# A nanobody against Yarrowia mL53

An alanine on one of the target's helices, with only a methyl group for a side chain, lay amid the site studied here. The site ran from that helix through a loop to a nearby strand. The target was large ribosomal subunit protein mL53 from Yarrowia, or possibly one domain of it, and the binder was a 124-residue nanobody (VHH).

Target sequence: MITKYFTNIAVQFKASSAGAHTARTFLAAIPLSAKTGGTKIVAKVLPEAGNGEDKIEVKFKDGHVIKVDPKLGKFVDLSRQFDSHSQKLKIAEKIDA

Starting nanobody: QVQLQESGGGLVQTGGSLRLSCKASGRSFIILAMAWSRQAPGKQREFVASIIWPNGRTYYSGSVKGRFTVSRDNAKETVYLQMNDLKPEDSAVYYCAAKVLEPGPEEYELNEYWGRGTQVTVSS

This is the structural model for those sequences.
């Protein structure tokens, strides 16, 4: 998973939800160098009884935002979606250089 | 905070086996992944093996694949490294690492911790 072009990562999930596995796998894939490189990472473990819904949200350096429901996809598919936008930004960075 | 305590290192003959353990302890944390790395004198630290905590998926360096097995005990918050068919080039300090979520002031934080290491020495 390419994290170079992320500015913000927000993950929330209920520990018992169907999305918790994917949400934790996504968090496990984030290198600590992203945090030290300035990407803001926010994680919330939601109360089981509350109205909160599972979410993975990524904001990119160009301001683009991708929101996904971790119950509705596998990590590989979510990673591909984020990488698709990162590749667009990588190409744009080379042209501007 | 999270503390990592490695154990099981020692001196073993070529072709022998050792089993390393690393227990994660502390207050209010969620393990995302644990890993083993090693550092021999005069060399850079290198990745050995890792395990993703939610799904149990494992990863190995090419130099140890087929000889080493990483596993976990989720209830004990412990990672293991079974090292078989040990060679002199496996001699190193073996470090445990953990990627965790910990409660922060307003939200959980993604943090990484390292153990102090355990020495493995393989004699000819």
């Amino acid at each position: 998973m390419i994290t170079k072009y992320f500015t913000n990562i927000a993950v929330q999930f209920k520990a018992s939800s169907a999305g918790a596995h994917t949400a934790r796998t996504f968090l496990a894939a984030i290198p600590l160098s992203a945090k030290t490189g300035g990407t803001k990472i926010v994680a919330k473990v939601l109360p089981e009884a509350g109205n909160g819904e599972d979410k993975i949200e990524v904001k990119f350096k160009d301001g683009h935002v991708i929101k996904v429901d971790p119950k509705l996809g596998k990590f590989v598919d979510l990673s591909r979606q984020f990488d698709s936008h990162s590749q667009k930004l990588k190409i744009a960075e080379k042209i501007d250089a | 905070q999270v503390q990592l305590q490695e154990s099981g290192g020692g001196l073993v003959q070529t072709g022998g086996s050792l089993r390393l353990s690393c227990k994660a302890s502390g207050r209010s944390f969620i393990i995302l992944a644990m890993a083993w790395s090693r550092q021999a004198p005069g060399k850079q630290r290198e990745f050995v093996a890792s395990i993703i905590w939610p799904n149990g998926r494992t990863y190995y360096s090419g130099s140890v694949k087929g000889r080493f097995t990483v596993s976990r005990d989720n209830a004990k918050e412990t990672v293991y490294l079974q090292m078989n068919d040990l060679k002199p080039e496996d001699s190193a300090v073996y470090y445990c690492a953990a990627k965790v979520l910990e409660p922060g002031p307003e939200e959980y934080e993604l943090n990484e911790y390292w153990g102090r290491g355990t020495q493995v020495t393989v004699s000819s």

All structures and binding effects here were inferred by computation, not observed. Residues are numbered sequentially along each chain, without an antibody numbering scheme. Every mutation was made in the binder, on the current lead, meaning the best design up to that point.

## 1. Tyr108Gly

Against the target, Tyr108Gly made for a worse predicted binder than the starting design. In CDR3, Tyr108 had formed a backbone-to-backbone hydrogen bond with target Ala43 and rested against Ala43 and Val45. The variant could not be placed reliably on the target. Glycine keeps the backbone groups for that bond, but it probably cost both side-chain packing and loop rigidity. Tyr108 stayed.

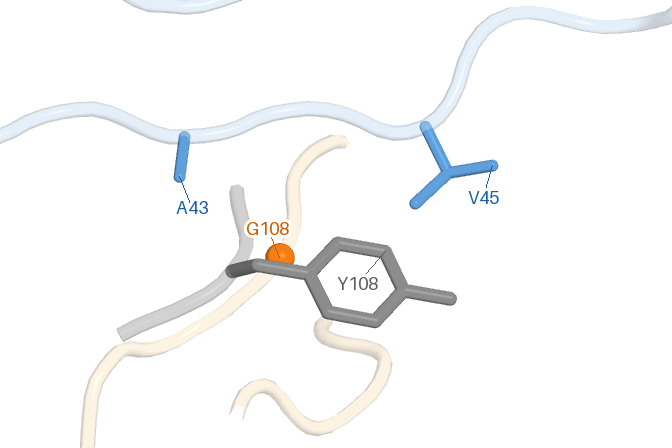
Tyr108Gly beside target Ala43 and Val45, with the old side chain gray, the new one orange and target residues blue, as in all the close-ups. In every panel, a dashed line is a polar contact in that particular model; the discussion ignores those that don't recur across predictions.

## 2. Leu32Phe and Asn55Gly

Binding-wise, the Leu32Phe and Asn55Gly variant was predicted to be impaired. The binder's Leu32, in CDR1, had nestled against target Arg24, Leu27 and Ala28, while Asn55 in CDR2 only grazed His21 and Thr25. No dependable complex emerged. A rigid ring may have crowded the helix, or glycine may have loosened CDR2, but their effects could not be separated. Neither was kept.

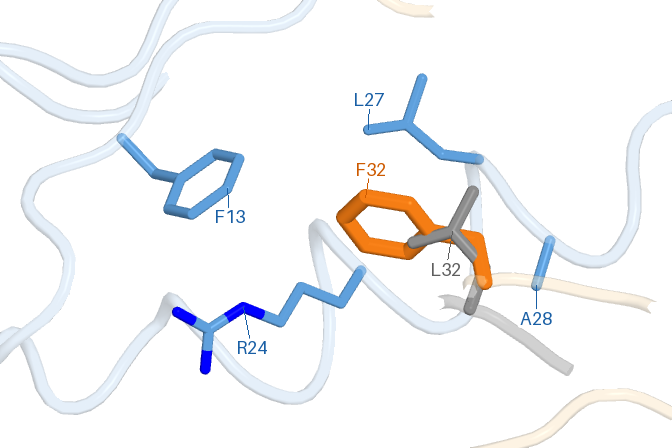
Leu32Phe with target Phe13, Arg24, Leu27 and Ala28.

## 3. Glu112Ile

Glu112Ile was a predicted loss for binding. Glu112, in CDR3, had leaned on the target's Leu32. Isoleucine might seem a natural partner for a leucine, yet the variant's position on the target became uncertain. The old contact did not explain this, though glutamate's charge or unbranched shape may have mattered. Glu112 was retained.

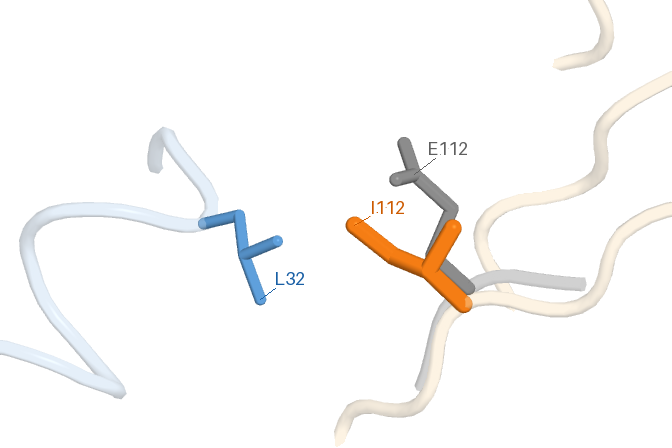
Glu112Ile next to the target's Leu32.

## 4. Pro54Val

The binder bearing Pro54Val was expected to stick to the target better than the current lead. In CDR2, proline had lain against target Arg24. Valine kept that contact and also reached His21, about one helical turn away. Its branched side chain plausibly covered more of the helix, since the histidine ring and arginine stem both offer surfaces for packing. This variant became the lead.

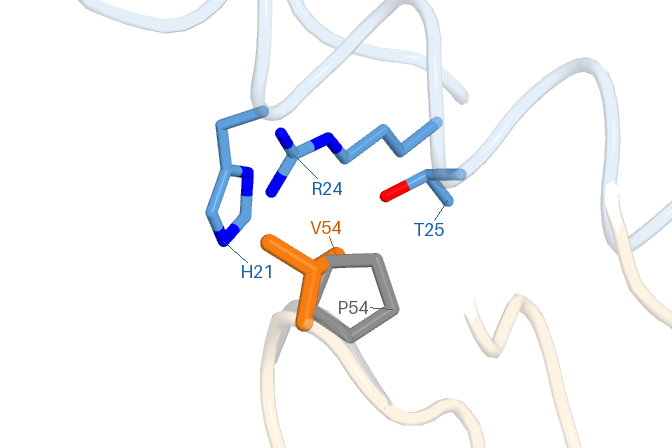
Pro54Val with target His21, Arg24 and Thr25.

## 5. Lys99Ala

Predicted affinity following Lys99Ala, with the current lead as reference, fell sharply. Lys99, in CDR3, had hydrogen-bonded to the backbone of target Ala28 and Ile30 while lying against Ala28. The alanine variant had no clear binding position. Backbone carbonyls near a helix end are good partners for a lysine amino group, so the mutation probably removed an anchor. It was discarded.

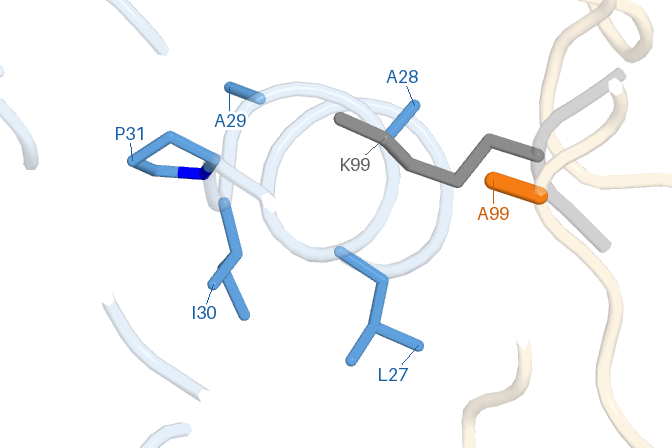
Lys99Ala with target Leu27, Ala28, Ala29, Ile30 and Pro31.

## 6. Leu32Val

Against the target, Leu32Val made for a much worse binder in the prediction. The contacts of the binder's Leu32 with target Arg24, Leu27 and Ala28 gave way to an uncertain arrangement. Valine is also hydrophobic, but it is shorter and branches closer to the backbone, which suggested that reach and shape mattered here. Leucine remained.

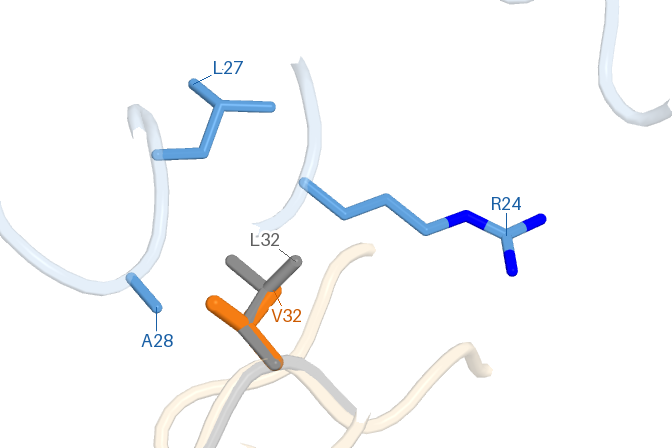
Leu32Val laid onto the earlier design's pose, with target Arg24, Leu27 and Ala28.

## 7. Leu32Phe and Leu101Phe

The Leu32Phe and Leu101Phe variant was modelled as severely impaired in binding. Both binder leucines had touched target Leu27, with Leu32 also meeting Arg24 and Ala28, and Leu101 of CDR3 bridging to Ala43 on the strand. No trustworthy placement was found. The larger rings may have overfilled the space around Leu27, although neither could be blamed individually. Both were dropped.

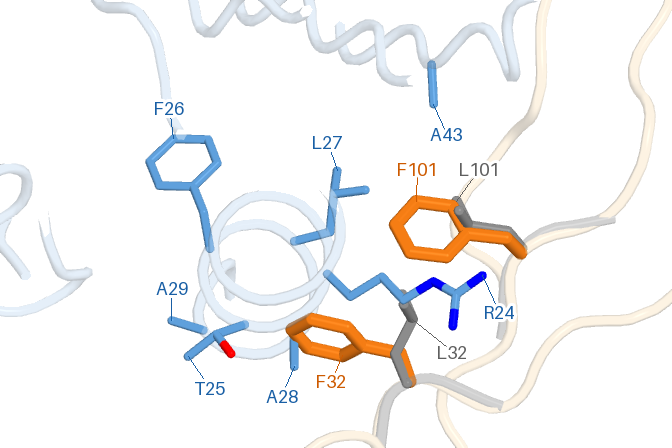
Leu32Phe and Leu101Phe laid onto the earlier design's pose, with target Arg24 through Ala29 and Ala43.

## 8. Leu32Tyr and Tyr108Trp

Leu32Tyr with Tyr108Trp was a large computed loss for binding. The pair enlarged both the binder residue facing target Arg24, Leu27 and Ala28 and the one facing Ala43 and Val45. The variant did not settle convincingly on the target. Extra bulk could have disturbed the helix contact, the backbone pairing with the strand, or both. The lead was unchanged.

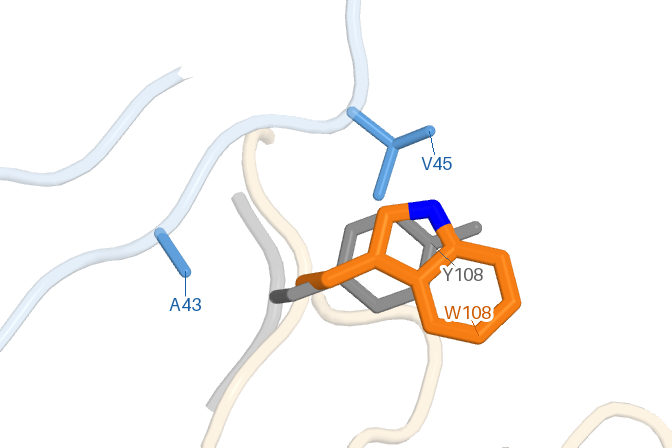
Tyr108Trp laid onto the earlier design's pose, with target Ala43 and Val45.

## 9. Ile30Tyr and Lys99Trp

The binder bearing Ile30Tyr and Lys99Trp was predicted to hold the target far less well than the current lead. Its Ile30, in CDR1, had only brushed target Arg24 and Val45, whereas Lys99 had bonded to the backbone of target Ala28 and Ile30. The modelled complex was unreliable. Losing the lysine's amino group was a likely cause, given the Lys99Ala result, but the tyrosine's share was unknown. Neither mutation was adopted.

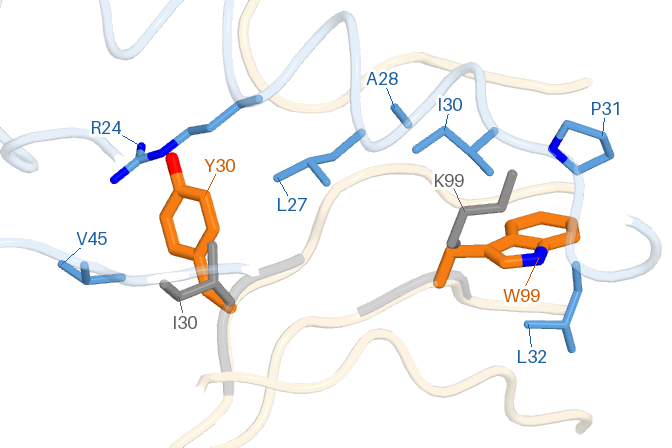
Lys99Trp and Ile30Tyr laid onto the earlier design's pose, with target Arg24, Leu27, Ala28, Ile30, Pro31, Leu32 and Val45.

## 10. Ala33Pro

Following Ala33Pro, expected affinity dropped steeply relative to the current lead. Ala33, in CDR1, had made only glancing contact with target Ala28, yet the variant lacked a credible binding position. Proline restricts the backbone and removes its amide hydrogen, so it may have distorted the loop and displaced the binder's neighboring Leu32. Alanine was kept.

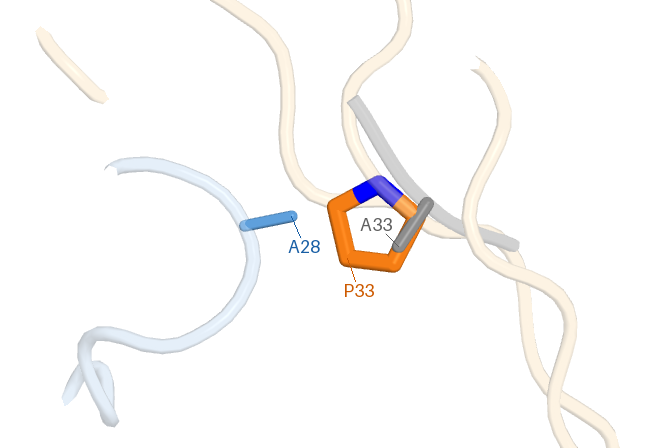
Ala33Pro laid onto the earlier design's pose, with target Ala28.

## 11. Pro103Leu and Glu107Ala

Against the target, Pro103Leu with Glu107Ala made for a much better predicted binder. Both lay in CDR3. Position 103 had no consistent target contact before or after, and alanine at 107 sat against target Val42 just as glutamate had. The contacts therefore did not explain the gain. Removing a charge beside hydrophobic Val42 may have helped, as may freeing the loop from proline, but neither was tested alone. Both entered the lead.

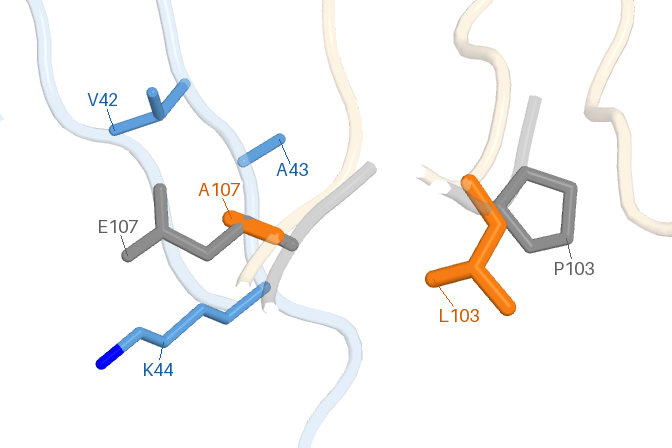
Glu107Ala and Pro103Leu with target Val42, Ala43 and Lys44.

## 12. Leu32Glu

In computed binding, the Leu32Glu variant was badly impaired. Where the binder's leucine had fitted against target Arg24, Leu27 and Ala28, glutamate left no well-defined interface. A salt bridge to Arg24 was conceivable, but the mutation also put a charge beside nonpolar Leu27 and Ala28. Together with Leu32Val, this suggested a need for both leucine's shape and its hydrophobicity. The mutation was rejected.

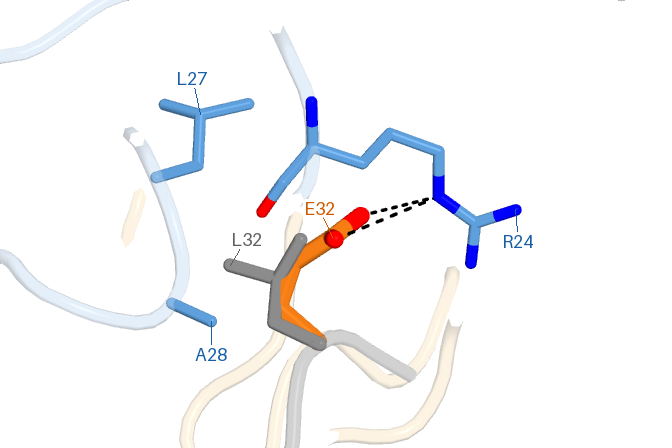
Leu32Glu with target Arg24, Leu27 and Ala28.

## 13. Asn111Tyr

Asn111Tyr was a predicted gain for binding. In CDR3, asparagine had hydrogen-bonded to target Lys35, whereas tyrosine only skimmed that residue. The contacts gave no clear reason for the improvement. An exposed hydrogen bond competes with water and can be worth little, which may be why this one was dispensable. Tyr111 was carried forward.

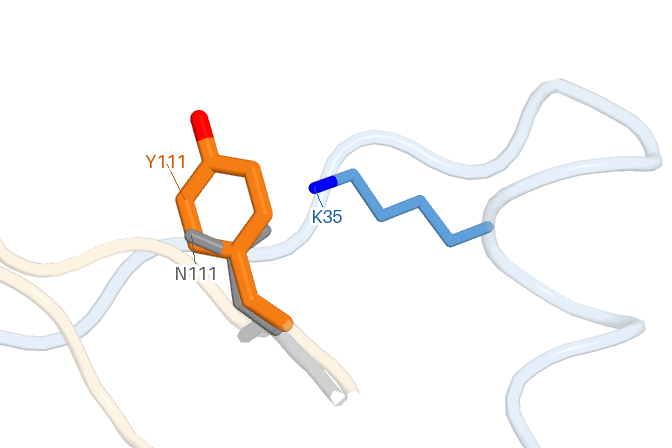
Asn111Tyr beside target Lys35.

## 14. Ile31Leu and Asn55Tyr

With Ile31Leu and Asn55Tyr, the binder was expected to stick far more weakly than the current lead. Position 31 in CDR1 lost its faint contact with target Arg24. Tyr55 lay against His21, as Asn55 did in the lead, but the binder's Ile52 lost its contact with Ala28. Either mutation might have shifted the loops on the helix. Both were set aside.

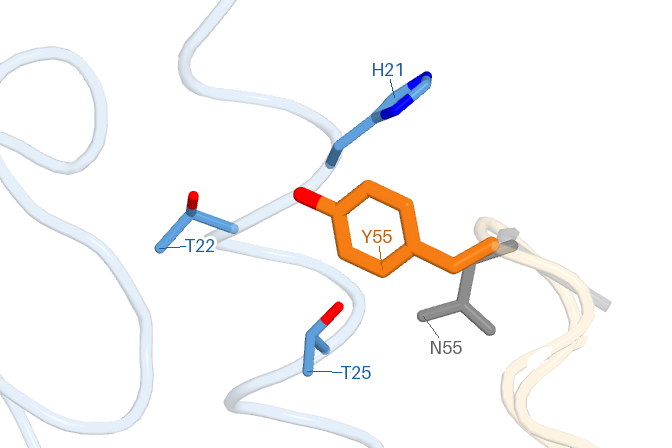
Asn55Tyr with target His21, Thr22 and Thr25.

## 15. Ile52Asn

Modelled affinity following Ile52Asn decreased greatly from that of the current lead. Ile52, in CDR2, had covered target Ala28, and with asparagine the binder could not be positioned with any certainty. An alanine methyl group offers nothing for a polar amide to bond to, so the result probably reflected lost hydrophobic packing. Ile52 stayed.

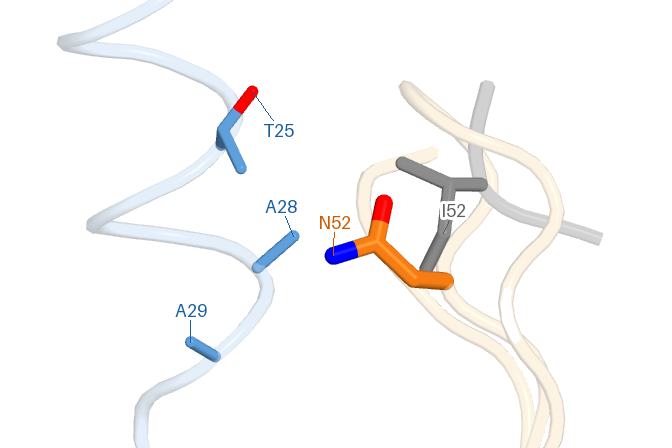
Ile52Asn with target Thr25, Ala28 and Ala29.

## 16. Tyr108Asp and Glu109Met

Against the target, Tyr108Asp with Glu109Met made for a far worse predicted binder. Asp108 kept the backbone pairing and contact with target Ala43, touched Lys44, and hydrogen-bonded to the backbone of Val45 instead of packing against that residue. Met109 lost glutamate's slight contact with target Ile41. Elsewhere in CDR3, Leu103 reached Val45, while Leu101 came away from Leu27.

The new contacts apparently did not make up for the lost ones. This fitted a role for the tyrosine ring, though Glu109Met may have contributed. Neither mutation was kept.

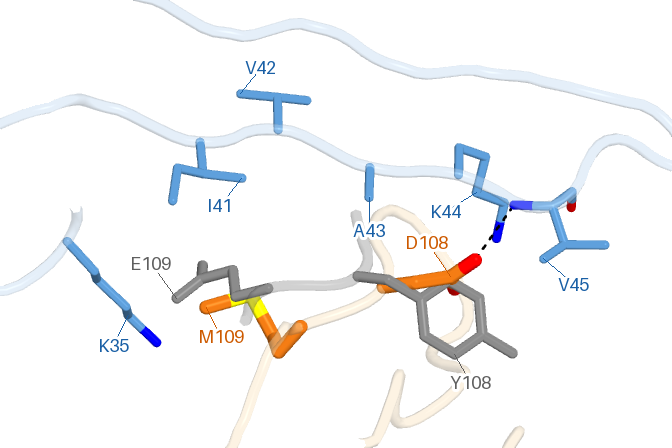
Tyr108Asp and Glu109Met with target Lys35 and Ile41 through Val45.

## 17. Tyr111Leu and Glu112Arg

Binding-wise, the Tyr111Leu and Glu112Arg variant was computed to be impaired. Leu111 grazed target Lys35, as tyrosine had, and also the target's Leu32. Arg112 kept glutamate's contact with that leucine, and the binder's Lys99 and Leu110 now met it too. These added contacts did not account for the decline. Reversing the charge near the binder's Lys99 and target Lys35 may have been unfavorable, but the mutations were not separated. The lead stood.

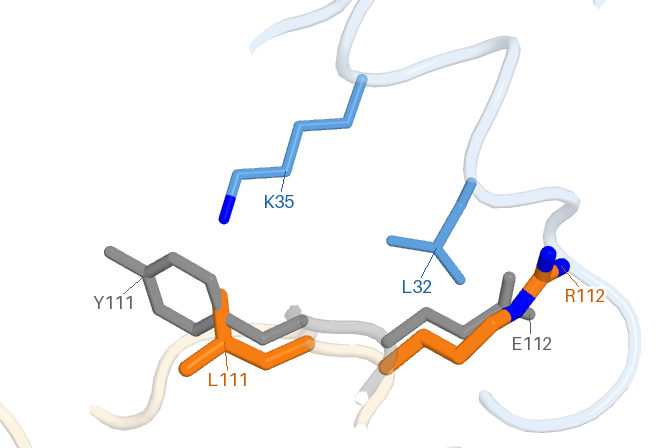
Glu112Arg and Tyr111Leu with target Leu32 and Lys35.

## The final design

The best design overall was variant 13, carrying Pro54Val, Pro103Leu, Glu107Ala and Asn111Tyr. It was predicted to bind far better than the starting nanobody, and its interface was modelled with moderate confidence.

Final sequence: QVQLQESGGGLVQTGGSLRLSCKASGRSFIILAMAWSRQAPGKQREFVASIIWVNGRTYYSGSVKGRFTVSRDNAKETVYLQMNDLKPEDSAVYYCAAKVLELGPEAYELYEYWGRGTQVTVSS

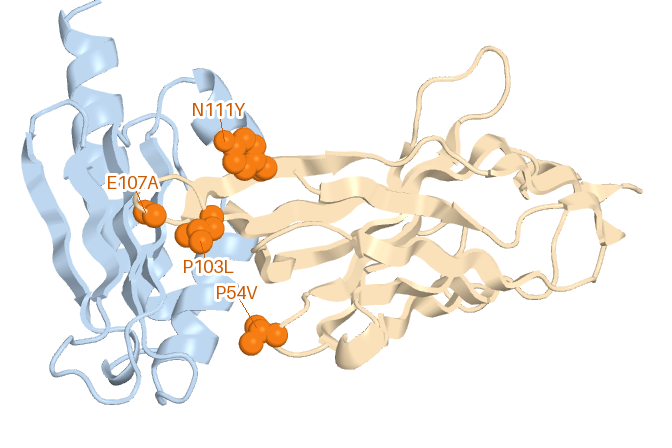
The whole final complex, with the target pale blue, the binder pale orange and side chains that differ from the start as orange spheres.

## What this target wants from a binder

On the helix, the predictions favored closely fitted aliphatic side chains: the binder's Leu32 against target Leu27 and Ala28, Ile52 over Ala28, and Val54 against His21 and Arg24, with Asn55 also meeting His21. They favored lysine at 99 for hydrogen bonds to the backbone of target Ala28 and Ile30.

Along the strand, they favored Tyr108, pairing its backbone with target Ala43 while packing against Ala43 and Val45. Leu101 linked target Leu27 to Ala43, and Leu110 lay against target Ile30 and Ile41 with a backbone hydrogen bond to Lys35. Alanine at 107, facing Val42, was favored together with leucine at 103. Tyrosine was preferred at 111, and glutamate at 112 beside the target's Leu32.

The predictions argued against shortening or charging the binder's Leu32, making position 52 polar, putting proline at 33, and replacing Lys99, Tyr108 or Glu112. Aromatic replacements at 32 and 101 also fared poorly, though only in paired mutations. Extra contacts alone did not ensure better predicted binding.